# Antibody Recognition of the Nucleoid-Associated Protein DP1429

Target, bacterial DP1429: MDISKLMQQAKDMQGKMAAIQEDLAKKIITGSAGGGMVEVQVNGQGEILAIKIEDALINTDEKEMLQDLVTAATNDGLRRAKDLSKQEMGQLTGGMNLPDLTNFLS

Starting antibody Fv, numbered sequentially along each chain: VH: EVQLQESGPSLVKPSQTLSLTCSVTGDSITNFFGNWIRKFPGNKLEYMGYINREGRTDYSPSLKSRISITRDTSKNQHYLQLNSVTSEDTATYYCASGYIKFLQYFRYWGQGTTLTVSS VL: DIVMTQSHKFMSTSVGHRVSITCKASQDVSSFLAWYQQKPGQSPKLLIYWASNRYTGVPDRFTGSGSGTDFTLTISNVQSEDLADYFCQQGYLDSITFGGGTKLEIK

Predicted starting complex, target first:
Amino acid sequence: MDISKLMQQAKDMQGKMAAIQEDLAKKIITGSAGGGMVEVQVNGQGEILAIKIEDALINTDEKEMLQDLVTAATNDGLRRAKDLSKQEMGQLTGGMNLPDLTNFLS
Amino acid sequence: EVQLQESGPSLVKPSQTLSLTCSVTGDSITNFFGNWIRKFPGNKLEYMGYINREGRTDYSPSLKSRISITRDTSKNQHYLQLNSVTSEDTATYYCASGYIKFLQYFRYWGQGTTLTVSS
Amino acid sequence: DIVMTQSHKFMSTSVGHRVSITCKASQDVSSFLAWYQQKPGQSPKLLIYWASNRYTGVPDRFTGSGSGTDFTLTISNVQSEDLADYFCQQGYLDSITFGGGTKLEIK
Repeated sequence: MDISKLMQQAKDMQGKMAAIQEDLAKKIITGSAGGGMVEVQVNGQGEILAIKIEDALINTDEKEMLQDLVTAATNDGLRRAKDLSKQEMGQLTGGMNLPDLTNFLS
Repeated sequence: EVQLQESGPSLVKPSQTLSLTCSVTGDSITNFFGNWIRKFPGNKLEYMGYINREGRTDYSPSLKSRISITRDTSKNQHYLQLNSVTSEDTATYYCASGYIKFLQYFRYWGQGTTLTVSS
Repeated sequence: DIVMTQSHKFMSTSVGHRVSITCKASQDVSSFLAWYQQKPGQSPKLLIYWASNRYTGVPDRFTGSGSGTDFTLTISNVQSEDLADYFCQQGYLDSITFGGGTKLEIK
């Protein structure tokens, strides 16, 4: 296989990966904690878009509880976004063939 | 006094859709979450999901592809729809609500409605 | 999901005795744990919230303890009406989960 064909295959894969990353930015995932008392919206790239807190939690007497739930909901949202990103990239890379590129470089 | 009561069929055939209603009296459903919980014949409880005060939902991962929780605020009712049921969905279904100190601790429960999935 | 394990499915005791029901979380849930009682033919009833706080109307003989991963519901001076299933519930992470339940029998 010549180097031009390998470079074209790599370029095609790069384009597909970039398209998946762009689509991930548009997907919204919700993490939650406290049975839904805190919800955090995250996109597929792991950006935090919104934090939604039930009014009952807005109480100065229990600041550490609120902080703990916000942390838990945020981590849940980020974990779900990471899982989605892995799933989308795994579907793309599961059929990719790169052995000729490694042979060229050796 | 907040009271919850489930209603719906007691028998459903495999592959059909289960539809249950939770009727609420004593307060508006806009003041608390609608939760669905089921108890299997082996005494295990499973949390199914919620619809919150603003109408946003979240579901247990194991049910996410088959479940829908909705509401009608004018009728003061929450609804559960579970698609493509099998004999494994045979259970007593509860609606539940309430929270104490910032968490959903279910202080209000319906009486439960038993659903059998059988051909 | 956080798995909540109640190691004893059945326990038996006598009126006036003391019994402890355990619940173990697969990961740290801080103090975000509740205990429910379900008597035969009834819906579950909240006993304990925030690991150790008794809900309104719950007798003093019910005591919750623990934090993190290990929790205990203790019933002192057991009464005949305490015949029930007892469930723990975590509410820390998005996916609320229940323990498998412990059936308390009274001789």

All structures and outcomes here were predicted by computer, not measured at the bench.

## Mutant 1

Owing to VH phenylalanine 33 to tyrosine and VH phenylalanine 102 to aspartate, the modelled complex weakened sharply. VH Phe33 had rested on target Gly36, Met37 and Glu54, and VH Phe102 on target Leu57, Glu62 and Met65. The mutant could not be placed reliably, perhaps because polar groups entered partly nonpolar contacts.

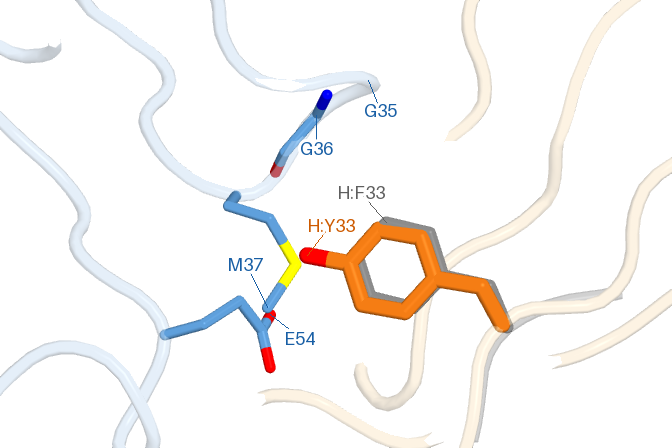
VH phenylalanine 33 to tyrosine near target Gly36, Met37 and Glu54, with the old side chain gray, the new orange and the target blue. Throughout, dashed lines are the polar contacts of just the one model drawn; the description keeps to bonds found in a majority of the models.

## Mutant 2

With VH tyrosine 50 to valine and VL isoleucine 96 to leucine, predicted engagement waned greatly. Both original residues had touched target Gly35, and VH Tyr50 also covered target Gly36 and hydrogen-bonded to target Glu39. Valine lacks that reach and hydroxyl, which may explain why no clear arrangement emerged.

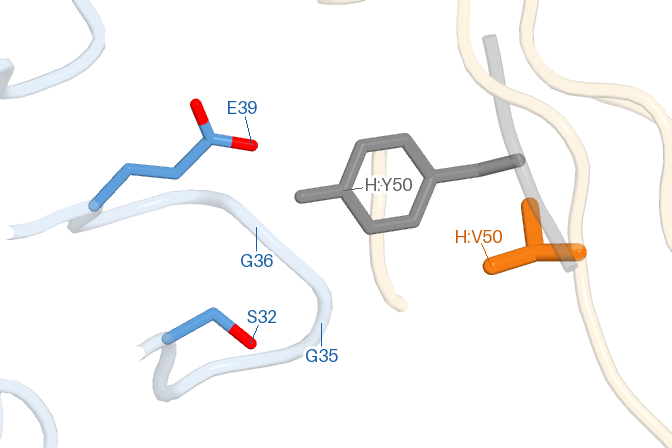
VH tyrosine 50 to valine near target Gly35, Gly36 and Glu39.

## Mutant 3

Basically, VH arginine 107 to histidine and VL asparagine 53 to arginine pushed predicted binding upward. Neither original residue held the target steadily, nor did VH His107. VL Arg53, however, formed a salt bridge with target Glu62, the likeliest benefit. VH Gln104 gained target Met37, while VH Tyr99 lost target Met37 and Ala56, and VH Phe102 lost target Leu57. This became the working design.

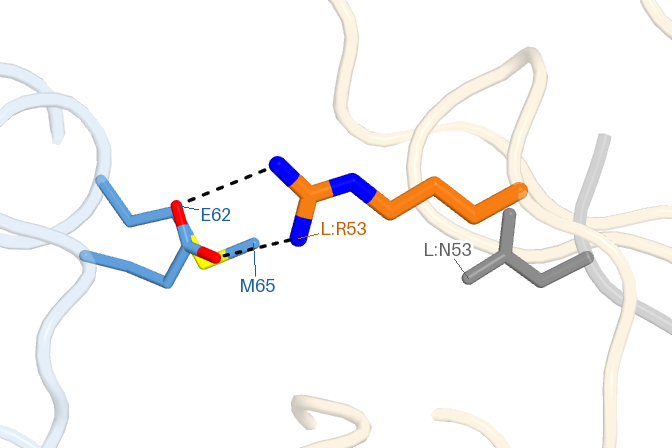
VL asparagine 53 to arginine near target Glu62 and Met65.

## Mutant 4

Owing to VH tyrosine 50 to isoleucine and VL leucine 93 to glycine, the computed complex weakened severely. The changes removed the ring over the target's glycine loop and the side chain lying against its helical Ala72 and Asp76. Either loss could explain the uncertain placement.

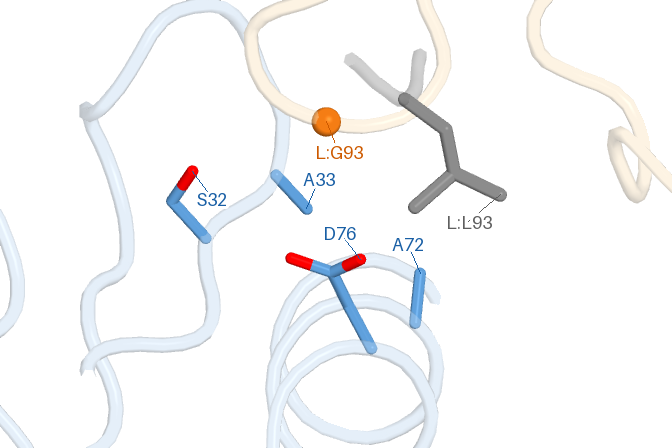
VL leucine 93 to glycine near target Ala72 and Asp76.

## Mutant 5

After VH phenylalanine 33 to tryptophan and VL tyrosine 92 to threonine, modelled engagement fell steeply, leaving no dependable structure. VL Tyr92 had hydrogen-bonded to target Asp68 and the Gly34 backbone while lying against Asp68 and Ala72. Threonine was probably too short, and tryptophan may have crowded target Gly36.

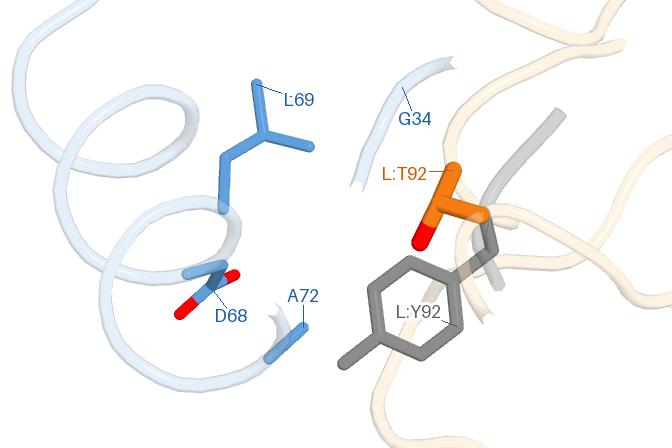
VL tyrosine 92 to threonine near target Gly34, Asp68 and Ala72.

## Mutant 6

VH glutamate 54 to histidine and VH leucine 103 to isoleucine drove predicted binding far downward. The histidine lost a faint contact with target Lys52. The isoleucine kept target Met65 but traded Met37 for Gly34, and VH Phe33 also lost Met37. Poorer coverage of this methionine may have mattered.

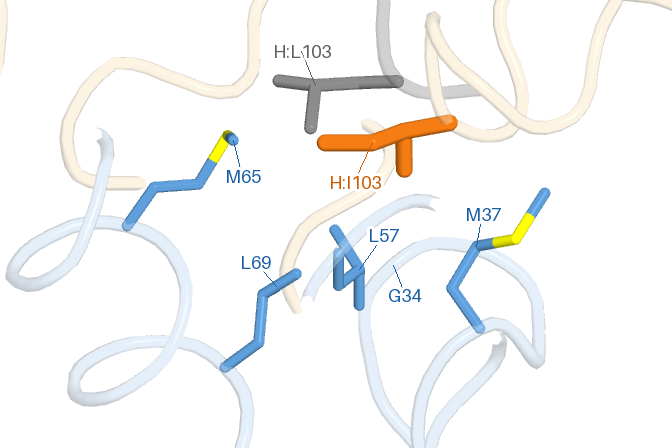
VH leucine 103 to isoleucine near target Gly34, Met37 and Met65.

## Mutant 7

Owing to VH arginine 56 to serine and VH phenylalanine 102 to aspartate, the predicted complex strengthened. The serine gave up a salt bridge to target Glu39 but removed a positive charge beside target Lys52. VH Phe102 had by now no steady partner, whereas aspartate hydrogen-bonded to the backbone of target Asp55 and Ala56, despite the like charge of nearby target Glu54. VL Phe32 gained target Gly34 and Met37, though some contacts elsewhere lapsed. Both changes entered the working design.

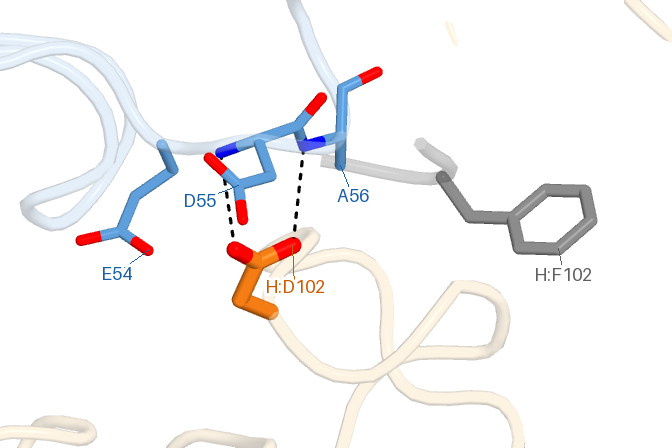
VH phenylalanine 102 to aspartate near target Glu54, Asp55 and Ala56.

## Mutant 8

With VL serine 30 to threonine and VL phenylalanine 32 to tyrosine, computed engagement dropped drastically, and the antibody's position became uncertain. The serine had hydrogen-bonded to target Asp68, and the phenylalanine had nestled against target Gly34, Met37 and Leu69. That nonpolar patch may have left a hydroxyl without a partner.

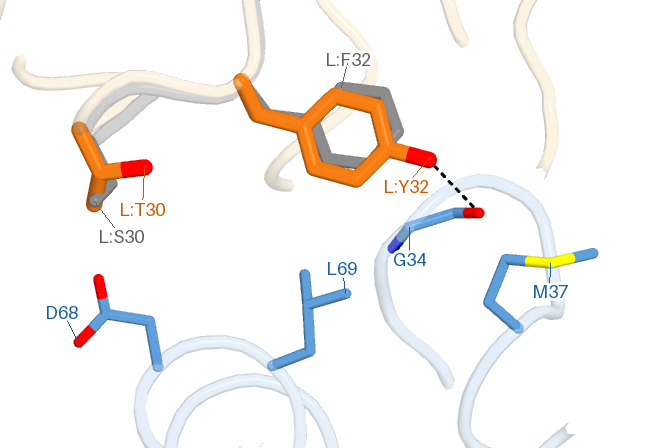
VL serine 30 to threonine and phenylalanine 32 to tyrosine near target Met37, Asp68 and Leu69.

## Mutant 9

Basically, VH glutamine 104 to threonine and VH tyrosine 105 to lysine pushed expected binding far downward. The lysine took over the glutamine's hydrogen bond to the target Gly35 backbone, while threonine only grazed target Met37. Despite new contacts nearby, VH Arg53 lost its salt bridge to target Asp55, and VL Phe32 lost target Gly34 and Met37. The rearrangement apparently cost more than it recovered.

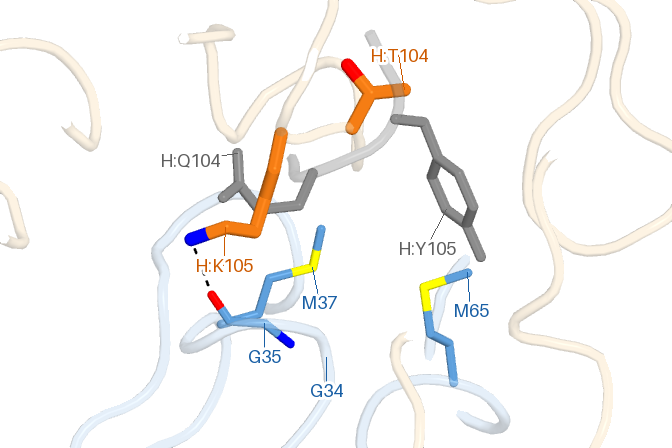
VH glutamine 104 to threonine and tyrosine 105 to lysine near target Gly35, Met37 and Met65.

## Mutant 10

Owing to VH aspartate 102 to threonine and VL serine 31 to threonine, the modelled complex weakened greatly. Neither threonine held the target. The backbone hydrogen bonds to target Asp55 and Ala56 vanished, as did a salt bridge from VH Glu54 to target Lys52, and VL Phe32 shifted toward target Met65 and Asp68. The aspartate had probably anchored its loop.

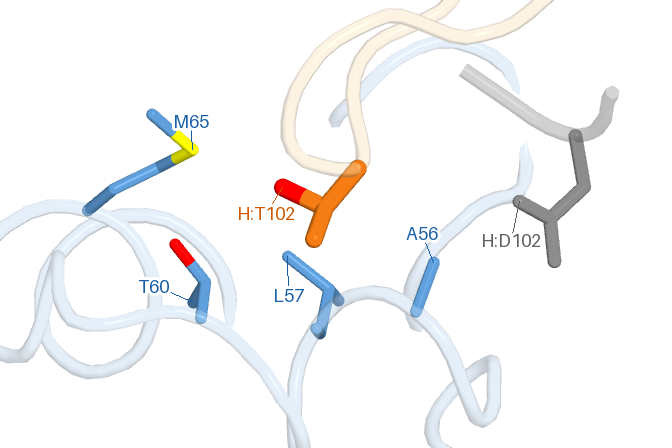
VH aspartate 102 to threonine near target Ala56, Leu57 and Met65.

## Mutant 11

With VL arginine 53 to glutamine and VL leucine 93 to tyrosine, predicted engagement waned severely, and no trustworthy arrangement remained. Neutral glutamine could not preserve the salt bridge to target Glu62, and tyrosine may have fitted poorly against target Ala72 and Asp76.

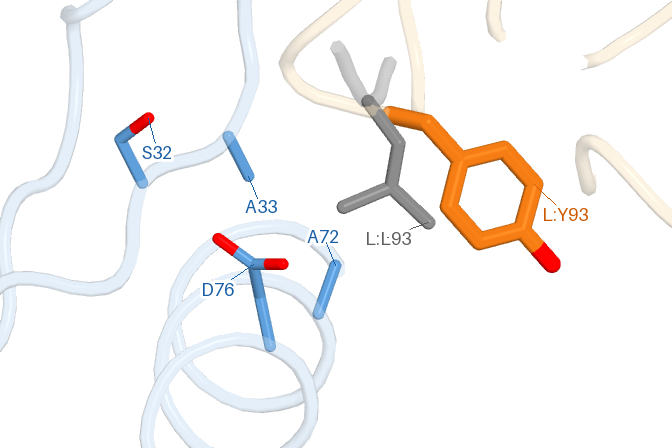
VL leucine 93 to tyrosine near target Ala72 and Asp76.

## Mutant 12

VH phenylalanine 33 to tyrosine and VH isoleucine 100 to leucine sent computed binding sharply downward. The originals had touched target Gly36 and Glu54, and target Ala56, respectively. The mutant's placement was unresolved, but the tyrosine, shared with mutant 1, was the likelier cause.

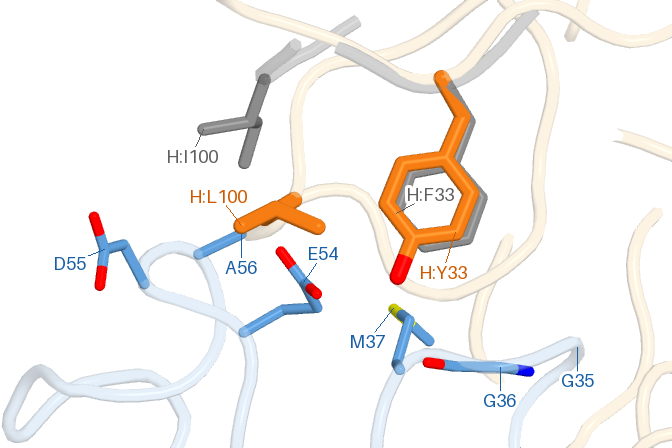
VH phenylalanine 33 to tyrosine and isoleucine 100 to leucine near target Gly36, Glu54 and Ala56.

## Mutant 13

Owing to VH phenylalanine 33 to leucine and VL serine 30 to asparagine, the predicted complex weakened drastically and lost any definite arrangement. Leucine offered no flat ring for target Gly36, and the longer asparagine may have disturbed the hydrogen bond to target Asp68.

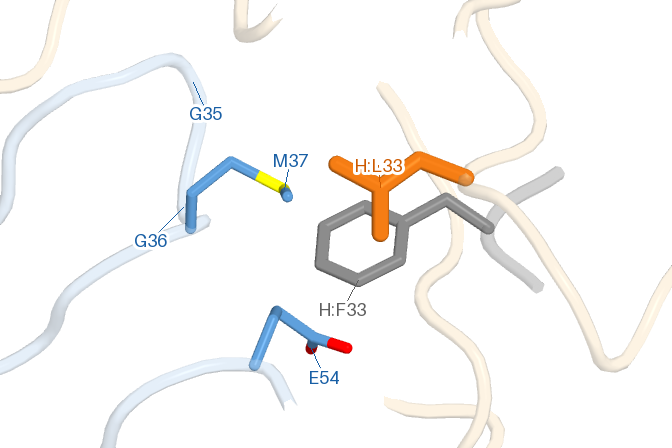
VH phenylalanine 33 to leucine near target Gly36 and Glu54.

## Mutant 14

After VH phenylalanine 33 to tyrosine and VH leucine 103 to serine, modelled engagement declined steeply, with no reliable structure. The leucine had covered target Met37 and Ala56, which small, polar serine could hardly do. The recurring tyrosine was equally suspect.

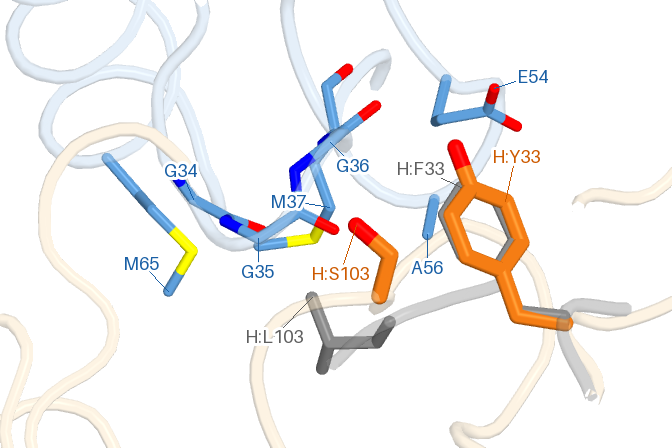
VH phenylalanine 33 to tyrosine and leucine 103 to serine near target Gly36, Met37 and Ala56.

## Mutant 15

Basically, VH isoleucine 100 to leucine and VH tyrosine 105 to phenylalanine pushed predicted binding upward. Contact with target Ala56 loosened at VH 100, but VH Phe105 settled against target Met65, which tyrosine had only brushed. Shedding the hydroxyl plausibly suited the nonpolar methionine. Both changes joined the working design.

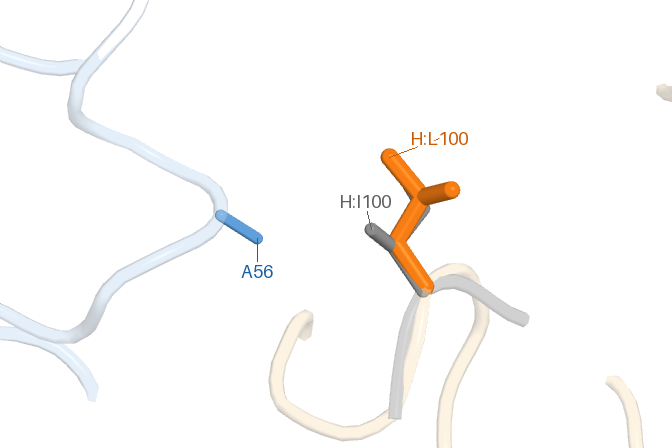
VH isoleucine 100 to leucine near target Ala56.

## Mutant 16

Owing to VL arginine 53 to alanine and VL leucine 93 to methionine, the computed complex weakened greatly and could not be positioned with confidence. As in mutant 11, the charge facing target Glu62 and the leucine on target Ala72 and Asp76 went together, so their contributions remained inseparable.

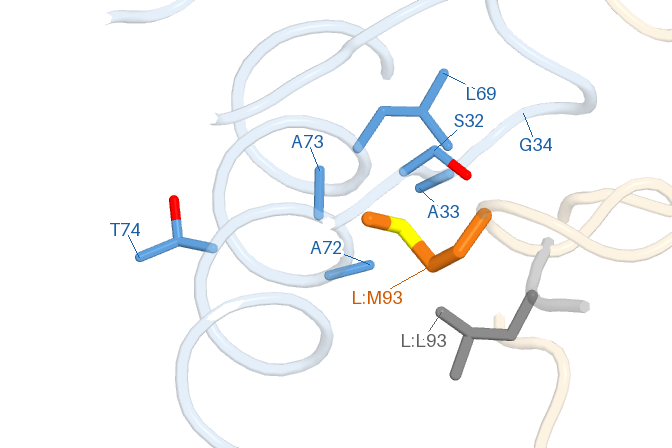
VL leucine 93 to methionine near target Ala33 and Ala72.

## Mutant 17

With VL tyrosine 92 to methionine and VL leucine 93 to isoleucine, predicted engagement waned sharply. Methionine still touched target Asp68 and Leu69, but lost Ala72 and the hydrogen bonds to Gly34 and Asp68. Isoleucine made no lasting contact. A new hydrogen bond from VH Asp58 to target Ser32 apparently could not compensate.

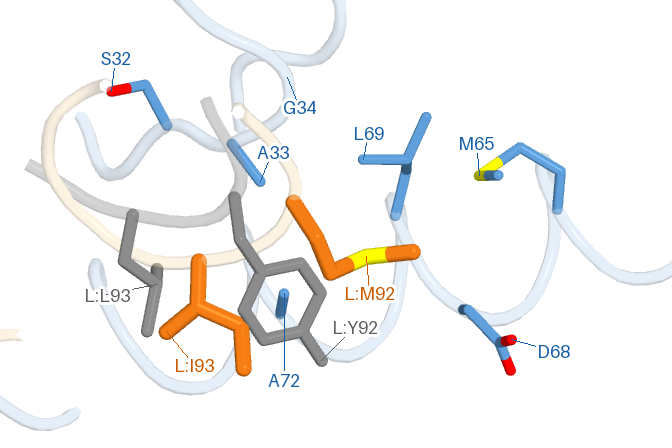
VL tyrosine 92 to methionine and leucine 93 to isoleucine near target Gly34, Asp68 and Ala72.

## What the Target Favors

Mutant 15, which also carried the changes of mutants 3 and 7, was the best design. Its predicted binding far surpassed that of the starting antibody, with moderate confidence in the interface.

Its sequence: VH: EVQLQESGPSLVKPSQTLSLTCSVTGDSITNFFGNWIRKFPGNKLEYMGYINREGSTDYSPSLKSRISITRDTSKNQHYLQLNSVTSEDTATYYCASGYLKDLQFFHYWGQGTTLTVSS VL: DIVMTQSHKFMSTSVGHRVSITCKASQDVSSFLAWYQQKPGQSPKLLIYWASRRYTGVPDRFTGSGSGTDFTLTISNVQSEDLADYFCQQGYLDSITFGGGTKLEIK

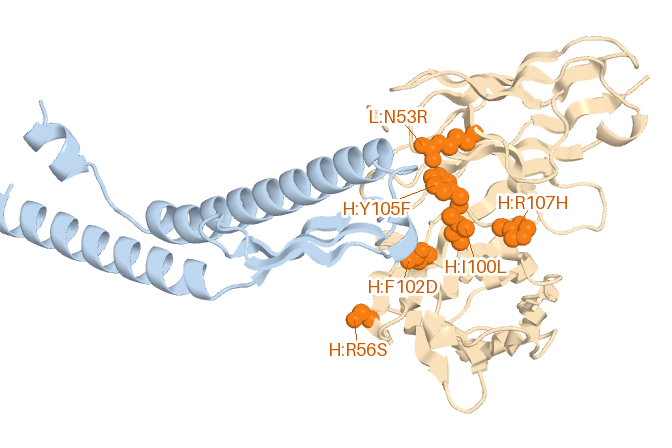
The final complex, with the target pale blue, the antibody pale orange and side chains differing from the start as orange spheres.

Because changes came in pairs, preferences at single positions remain inferences. Around the target's Gly34–Gly36 loop, the predictions favored aromatic rings at VH Phe33 and Tyr50, with backbone hydrogen bonds from VH Gln104, VL Gly91 and VL Tyr92. Target Met37, Met65 and Leu69 suited nonpolar cover from VH Leu103, VH Phe105 and VL Phe32. Along the target helix bearing Asp68 and Ala72, the preferred designs kept hydroxyls at VL Ser30 and Tyr92, and leucine at VL 93.

The predictions also favored well-placed charges: VL Arg53 against target Glu62, VH Arg53 against target Glu54 and Asp55, VH Glu54 against target Lys52, and VH Asp102 against the target backbone at Asp55 and Ala56. They argued against adding hydroxyls to the rings at VH 33 and VL 32, shrinking the tyrosines at VH 50 and VL 92, or neutralizing VL Arg53. Even conservative replacements at VH 103 and VL 93 appeared only in mutants with much weaker predicted binding.